Engineer: What is the target?

Analyst: Ribokinase from Klebsiella, possibly just one domain of it. The site spans a set of strands, neighbouring loops and an adjacent helical surface.

Engineer: The target sequence is: MRVYVTGNITVDETWSIPDIPKKGASIHGVKVSQDIGGKGANQAIILSRCGIETRLIAATGNDSNGAWIRQQIKNEPLTLLPDGHFNQHSDTSIILNSADGDNAIITNYGGGRYIQPG

The starting nanobody, numbered sequentially rather than by an antibody scheme, is: DVQLQESGGGLVQAGGSLRLSCAASGSGSRPKQMGWWRQAPGKEREFVARILSNGDIGLADSVKGRFTISIDSAENTLALQMNRLKPEDTAVYYCFAFSRSNYWGQGTQVTVSS

Computed backbone of the complex, before any changes:
Amino acid sequence: MRVYVTGNITVDETWSIPDIPKKGASIHGVKVSQDIGGKGANQAIILSRCGIETRLIAATGNDSNGAWIRQQIKNEPLTLLPDGHFNQHSDTSIILNSADGDNAIITNYGGGRYIQPG
Amino acid sequence: DVQLQESGGGLVQAGGSLRLSCAASGSGSRPKQMGWWRQAPGKEREFVARILSNGDIGLADSVKGRFTISIDSAENTLALQMNRLKPEDTAVYYCFAFSRSNYWGQGTQVTVSS
Repeated sequence: MRVYVTGNITVDETWSIPDIPKKGASIHGVKVSQDIGGKGANQAIILSRCGIETRLIAATGNDSNGAWIRQQIKNEPLTLLPDGHFNQHSDTSIILNSADGDNAIITNYGGGRYIQPG
Repeated sequence: DVQLQESGGGLVQAGGSLRLSCAASGSGSRPKQMGWWRQAPGKEREFVARILSNGDIGLADSVKGRFTISIDSAENTLALQMNRLKPEDTAVYYCFAFSRSNYWGQGTQVTVSS
């Protein structure tokens, strides 16, 4: 059985910061991780790891983030379609986590949005 | 989506200890942040402790030195060890997870008697 998943695929950068910055603030933060994000990508990875033949239909950009995504997907037992990239930057998110348990997300949409179902 | 189930609440005498647990289940994406918040009657929900995926820990000033937060990766459970409990720690304790959205458990009651 073969499953097709459509959705977005992003580079998620997670940061630790003391507080969510106020207007005009300059703060110091530490990068915690960089991961594949996006609901479509996460679903496809889970399905493929469960042994289901999975094809992910998602756009990746023509930038270093797009190349990084395509390299990470090679480590998964799934097929990314289309083969290649769009002439746009990849979707990215900066995820901020404060010392007191708050959070915020900054999202930069690129090519990944244009393949979203519905 | 992440589902959270707390356990370990109860009644304890001041100076005693309790250990809360939170089992996380759901989608395969691991939470970026997990933690504990609490709400006493008539008060706003307040932060207690959180842990990030790299092990970075934040604690409220009111619980530093008394509470310890941890994750058992083998059991996929979040824990809060609460020592030297005070009547002011009486509250409903909520497990919290963040993975692009905020997820909350149903809460477990902790009551500290004098």

Analyst: All structures and binding changes here come from computation, not measurement. This nanobody is the first baseline, and it has no reliable pose on the target.

Engineer: What does the replacement Gln33Ser do in the binder's CDR1?

Analyst: Gln33 has no dependable contacts to begin with. The change is expected to hurt, and the pose remains too uncertain to say why.

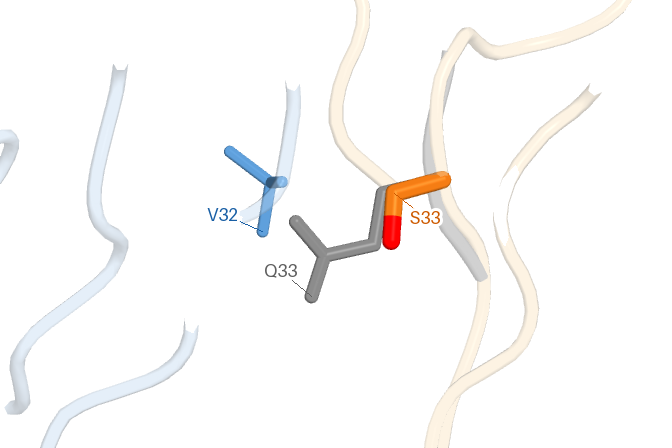
Gln33Ser near target Val32, with the old binder laid onto the new pose (old side chain gray, new orange, target residues blue). In every panel, a dashed line is a polar contact in that particular model; the description keeps to bonds found in a majority of the models.

Engineer: And Arg50Tyr+Asn102Asp, in CDR2 and CDR3?

Analyst: Neither original residue has known partners. The pair underperforms in silico, again without a trustworthy pose, and neither replacement can be blamed alone.

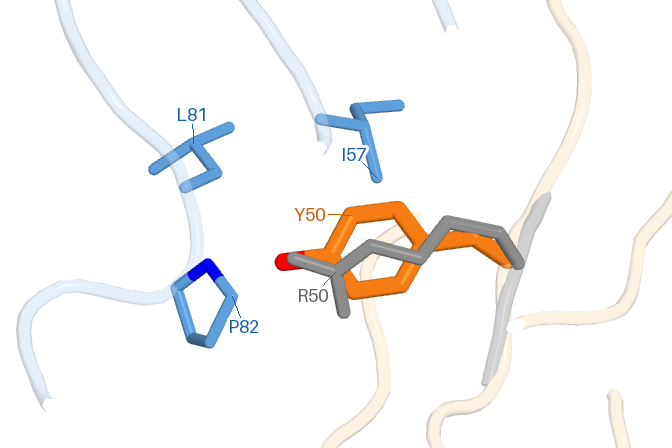
Arg50Tyr with target Ile57, Leu81 and Pro82, the old binder laid onto the new pose.

Engineer: What about Ser27Gly+Asn102Phe, in CDR1 and CDR3?

Analyst: Their starting contacts are equally uncertain. The predicted effect is negative, with no settled interface to explain it.

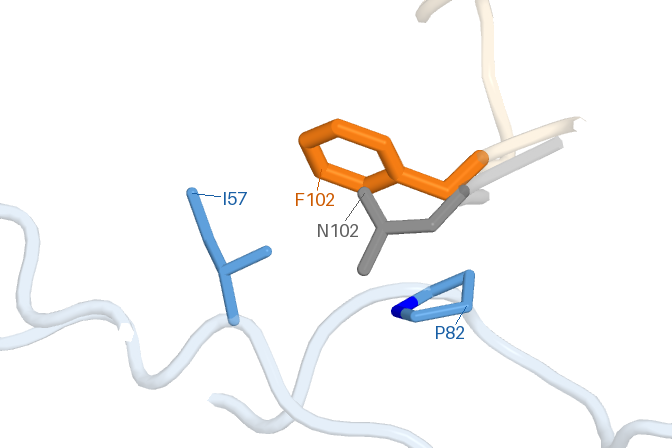
Asn102Phe with target Ile57 and Pro82, the old binder laid onto the new pose.

Engineer: How does Gly28Asp fare in CDR1?

Analyst: Gly28 has no established contact. The replacement is expected to help and enters the baseline. A pose emerges, with Asp28 grazing the target's helical Asn42, though so light a touch hardly explains the gain.

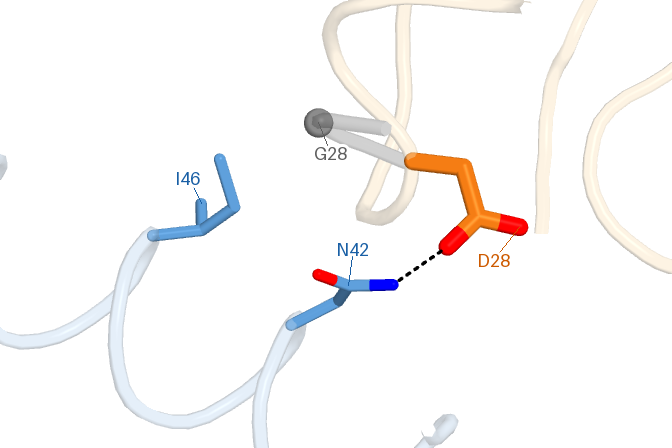
Gly28Asp with target Asn42 and Ile46.

Engineer: What happens with Gln33Ile+Leu52Tyr?

Analyst: Gln33 hydrogen-bonds to target Asn97 and rests against Gly101, while Leu52 in CDR2 lies on target Ser16 and Asn97. The pair is far superior by the score, and both carry forward.

Ile33 packs against target Thr14 and Asn97. Tyr52 covers Thr14, Val32 and Asn97, and hydrogen-bonds to Asn97. Binder Arg30 gains packing on the helix, while binder Asp56 loses its bond to target Ser16, and binder Arg100 its bonds to target Thr10 and Asp12. Better coverage of the strands probably outweighs those losses, but the credit is joint.

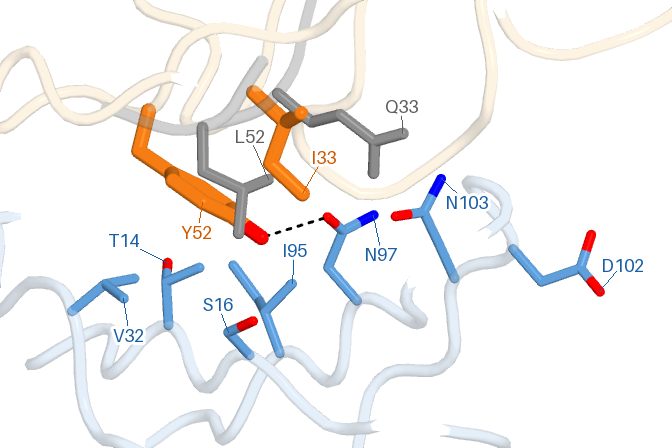
Gln33Ile+Leu52Tyr with target Thr14, Ser16, Val32, Ile95, Asn97, Asp102 and Asn103.

Engineer: What does Ile33Met do?

Analyst: Ile33 sits against target Thr14 and Asn97. Methionine is expected to hurt badly, and the pose becomes unreliable. A longer, flexible chain may fit less snugly than branched isoleucine.

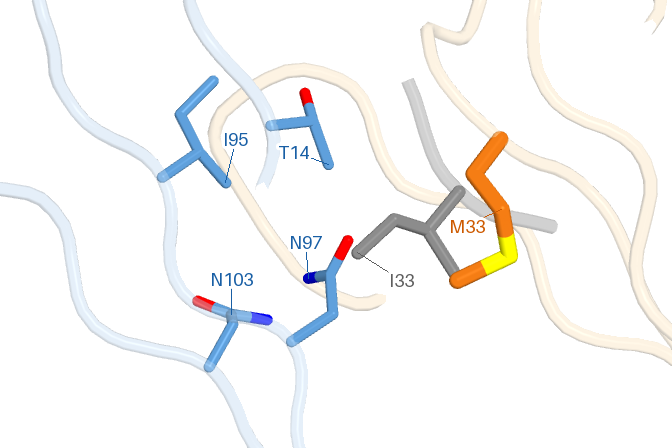
Ile33Met with target Thr14, Ile95, Asn97 and Asn103.

Engineer: And Arg30His, in CDR1?

Analyst: Arg30 hydrogen-bonds to target Asn42 and the Ile36 backbone, and lies along Asn42, Ile45 and Ile46, close to the like-charged Arg49. Histidine is inferior by the score. It only brushes Ile46 and Arg49, suggesting that arginine's reach is worth the repulsion.

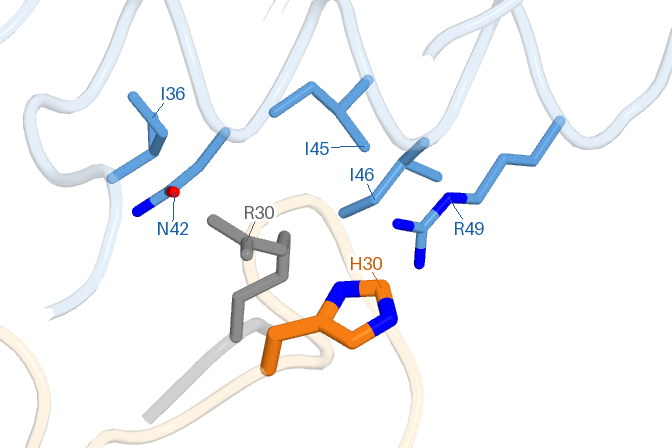
Arg30His with target Ile36, Asn42, Ile45, Ile46 and Arg49.

Engineer: How about Gly26Leu+Phe98Leu?

Analyst: Gly26 in CDR1 skims target Ile46, and Phe98 in CDR3 packs against target Ile95, Asn103 and Ile105. The predicted effect is strongly negative, leaving no credible pose. Losing the ring's hydrophobic coverage or crowding CDR1 could each be responsible.

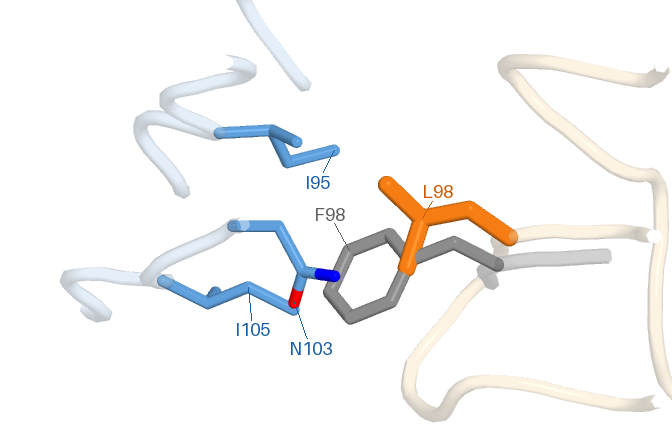
Phe98Leu with target Ile95, Asn103 and Ile105.

Engineer: What comes of Ile33Trp?

Analyst: The isoleucine again starts on target Thr14 and Asn97. Tryptophan underperforms by a wide margin in silico, with no dependable pose. It may be too bulky, and since methionine also fares poorly, shape seems to matter beyond hydrophobicity.

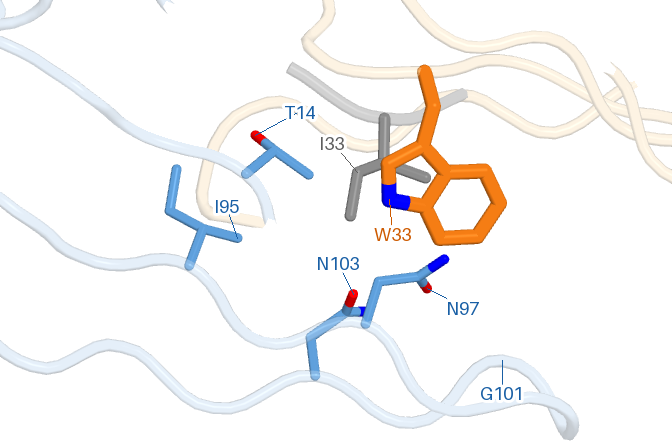
Ile33Trp with target Thr14, Ile95, Asn97, Gly101 and Asn103.

Engineer: And Ser53Asp, in CDR2?

Analyst: Ser53 hydrogen-bonds to the target's strand residues Ser33 and Asp35. The replacement is far inferior by the score, and the pose is in doubt. It likely trades a hydrogen-bond donor for a negative charge that Asp35 repels.

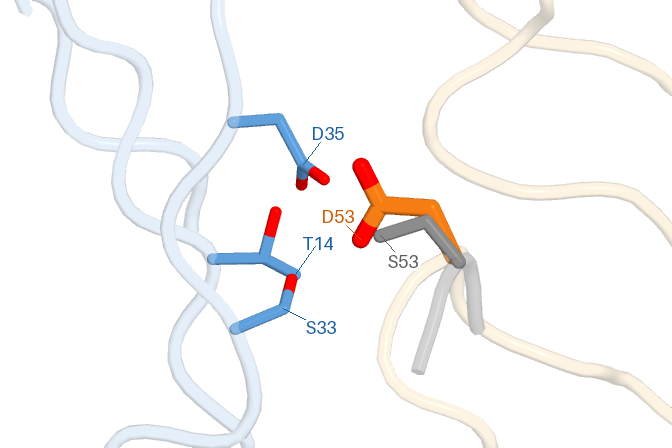
Ser53Asp with target Thr14, Ser33 and Asp35, the variant laid onto the earlier pose.

Engineer: What does Ser99Asp do in CDR3?

Analyst: Ser99 makes only glancing contact with target Asn42, Ile95 and Ile105. The predicted effect is positive, so Asp99 joins the baseline.

It hydrogen-bonds to Asn42, although it sits near the target's like-charged Asp12. Elsewhere, binder Asp1 gains a salt bridge to target Lys39, the Asp28 backbone bonds to Asn42, and binder Arg100 packs against target Ile105. Together these plausibly outweigh the repulsion.

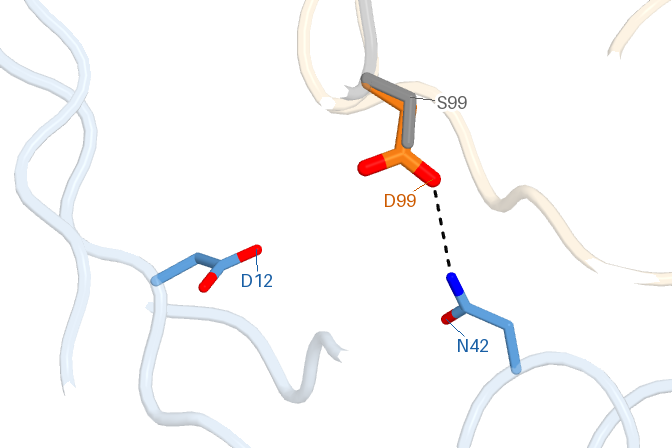
Ser99Asp with target Asp12 and Asn42.

Engineer: How does the round with Asp28Arg go?

Analyst: Asp28 now packs against target Lys39, forms a salt bridge with it, and bonds to Asn42 through its backbone. Arginine is expected to hurt severely.

It lies on Asn42 and Ile46 instead. Binder Arg30 loses its Ile36 bond and its packing on Asn42 and Ile45, and new contacts from binder Lys32 and Arg50 apparently cannot compensate. Reversing the charge beside Lys39 probably displaces the loop.

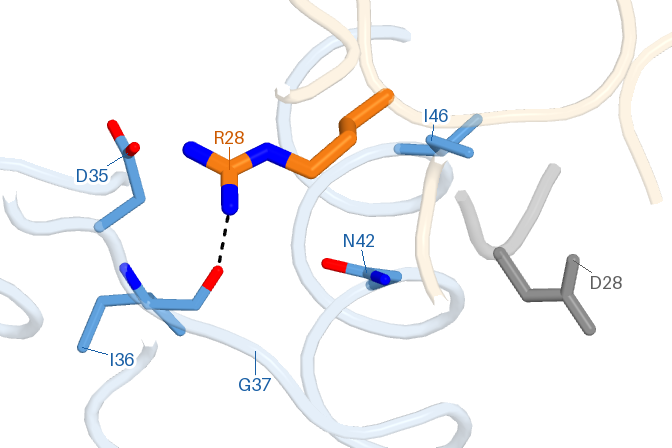
Asp28Arg with target Asp35, Ile36, Gly37, Asn42 and Ile46, the old binder laid onto the new pose.

Engineer: What about Ser27Pro?

Analyst: Ser27 lightly touches target Gln43 and Ile46. The predicted effect is about neutral, so the baseline stays. Proline grazes those two and Asn42, and binder Arg30 gains a hydrogen bond to Asn42. The position seems peripheral enough to tolerate a rigid ring.

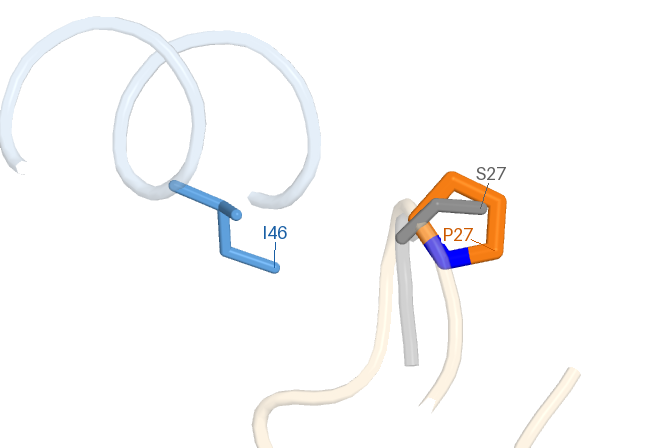
Ser27Pro with target Ile46.

Engineer: And Tyr52His?

Analyst: Tyr52 covers target Thr14, Val32 and Asn97, hydrogen-bonding to the last. Histidine greatly underperforms in silico and leaves the pose unresolved. Its smaller, more polar ring probably cannot supply both the packing and the bond.

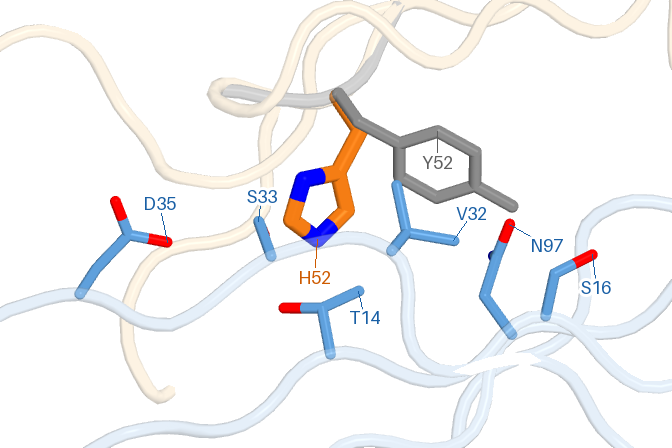
Tyr52His with target Thr14, Ser16, Val32, Ser33, Asp35 and Asn97, the variant laid onto the earlier pose.

Engineer: What happens with Asp99Lys?

Analyst: Asp99 bonds to target Asn42 and sits near Asp12. The predicted effect is sharply negative, with no reliable pose. Although lysine could pair with Asp12, this spot seems to prefer a short hydrogen-bond acceptor to a long cation.

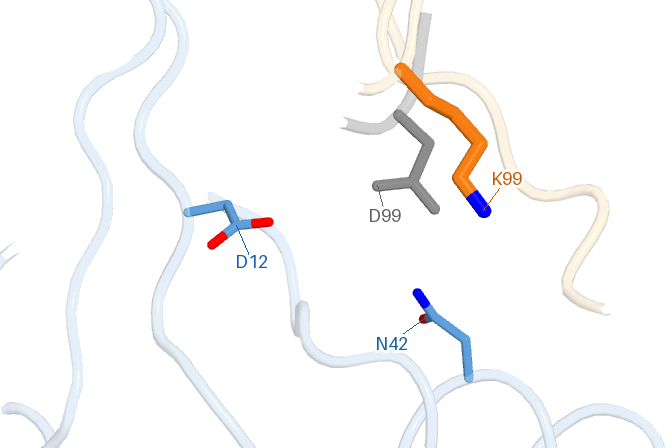
Asp99Lys with target Asp12 and Asn42.

Engineer: And Ser27Pro+Ile57Thr?

Analyst: Ser27 skims target Gln43 and Ile46, while binder Ile57 in CDR2 has no steady partner. The pair is roughly level by the score and is not kept. Pro27 and Arg30 behave as with proline alone, and Thr57 makes no lasting contact, which probably explains its indifference.

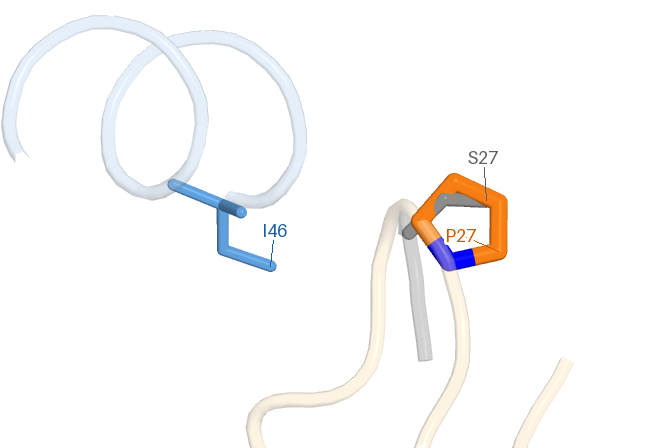
Ser27Pro, from the paired replacement, with target Ile46.

Engineer: Which design is best overall?

Analyst: The one with Gly28Asp+Gln33Ile+Leu52Tyr+Ser99Asp, which is far superior to the start by the score and has a confidently predicted interface. Its sequence is: DVQLQESGGGLVQAGGSLRLSCAASGSDSRPKIMGWWRQAPGKEREFVARIYSNGDIGLADSVKGRFTISIDSAENTLALQMNRLKPEDTAVYYCFAFDRSNYWGQGTQVTVSS

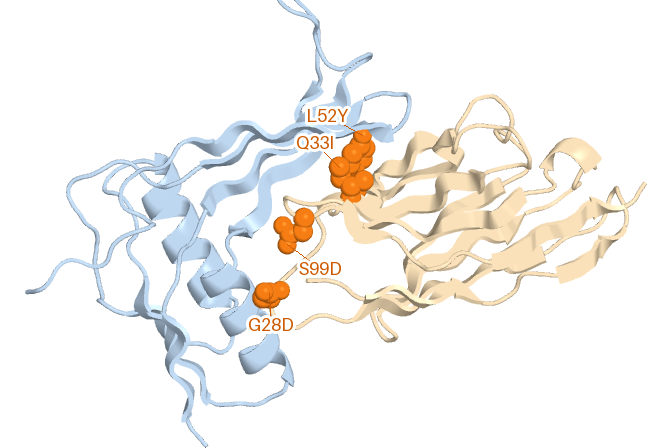
The final complex, target pale blue and binder pale orange, with side chains that differ from the start as orange spheres.

Engineer: So what does this target want from a binder?

Analyst: On the strands, the predictions favor branched Ile33 and aromatic Tyr52 over target Thr14 and Asn97, and a small donor, Ser53, facing target Ser33 and Asp35. On the helix, they favor acidic Asp28 beside target Lys39, long Arg30 across Asn42, Ile45 and Ile46, and Asp99 bonding to Asn42.

Binder Phe98 on target Ile95, Lys32 pairing with target Asp12, and Arg50 bonding to target Asn97 also support the modelled interface, though no round isolates them. Binder positions 27 and 57 tolerate proline and threonine, respectively.

The predictions argue against positive charge at binder positions 28 and 99, negative charge at 53, long or bulky side chains at 33, and histidine at 30 or 52.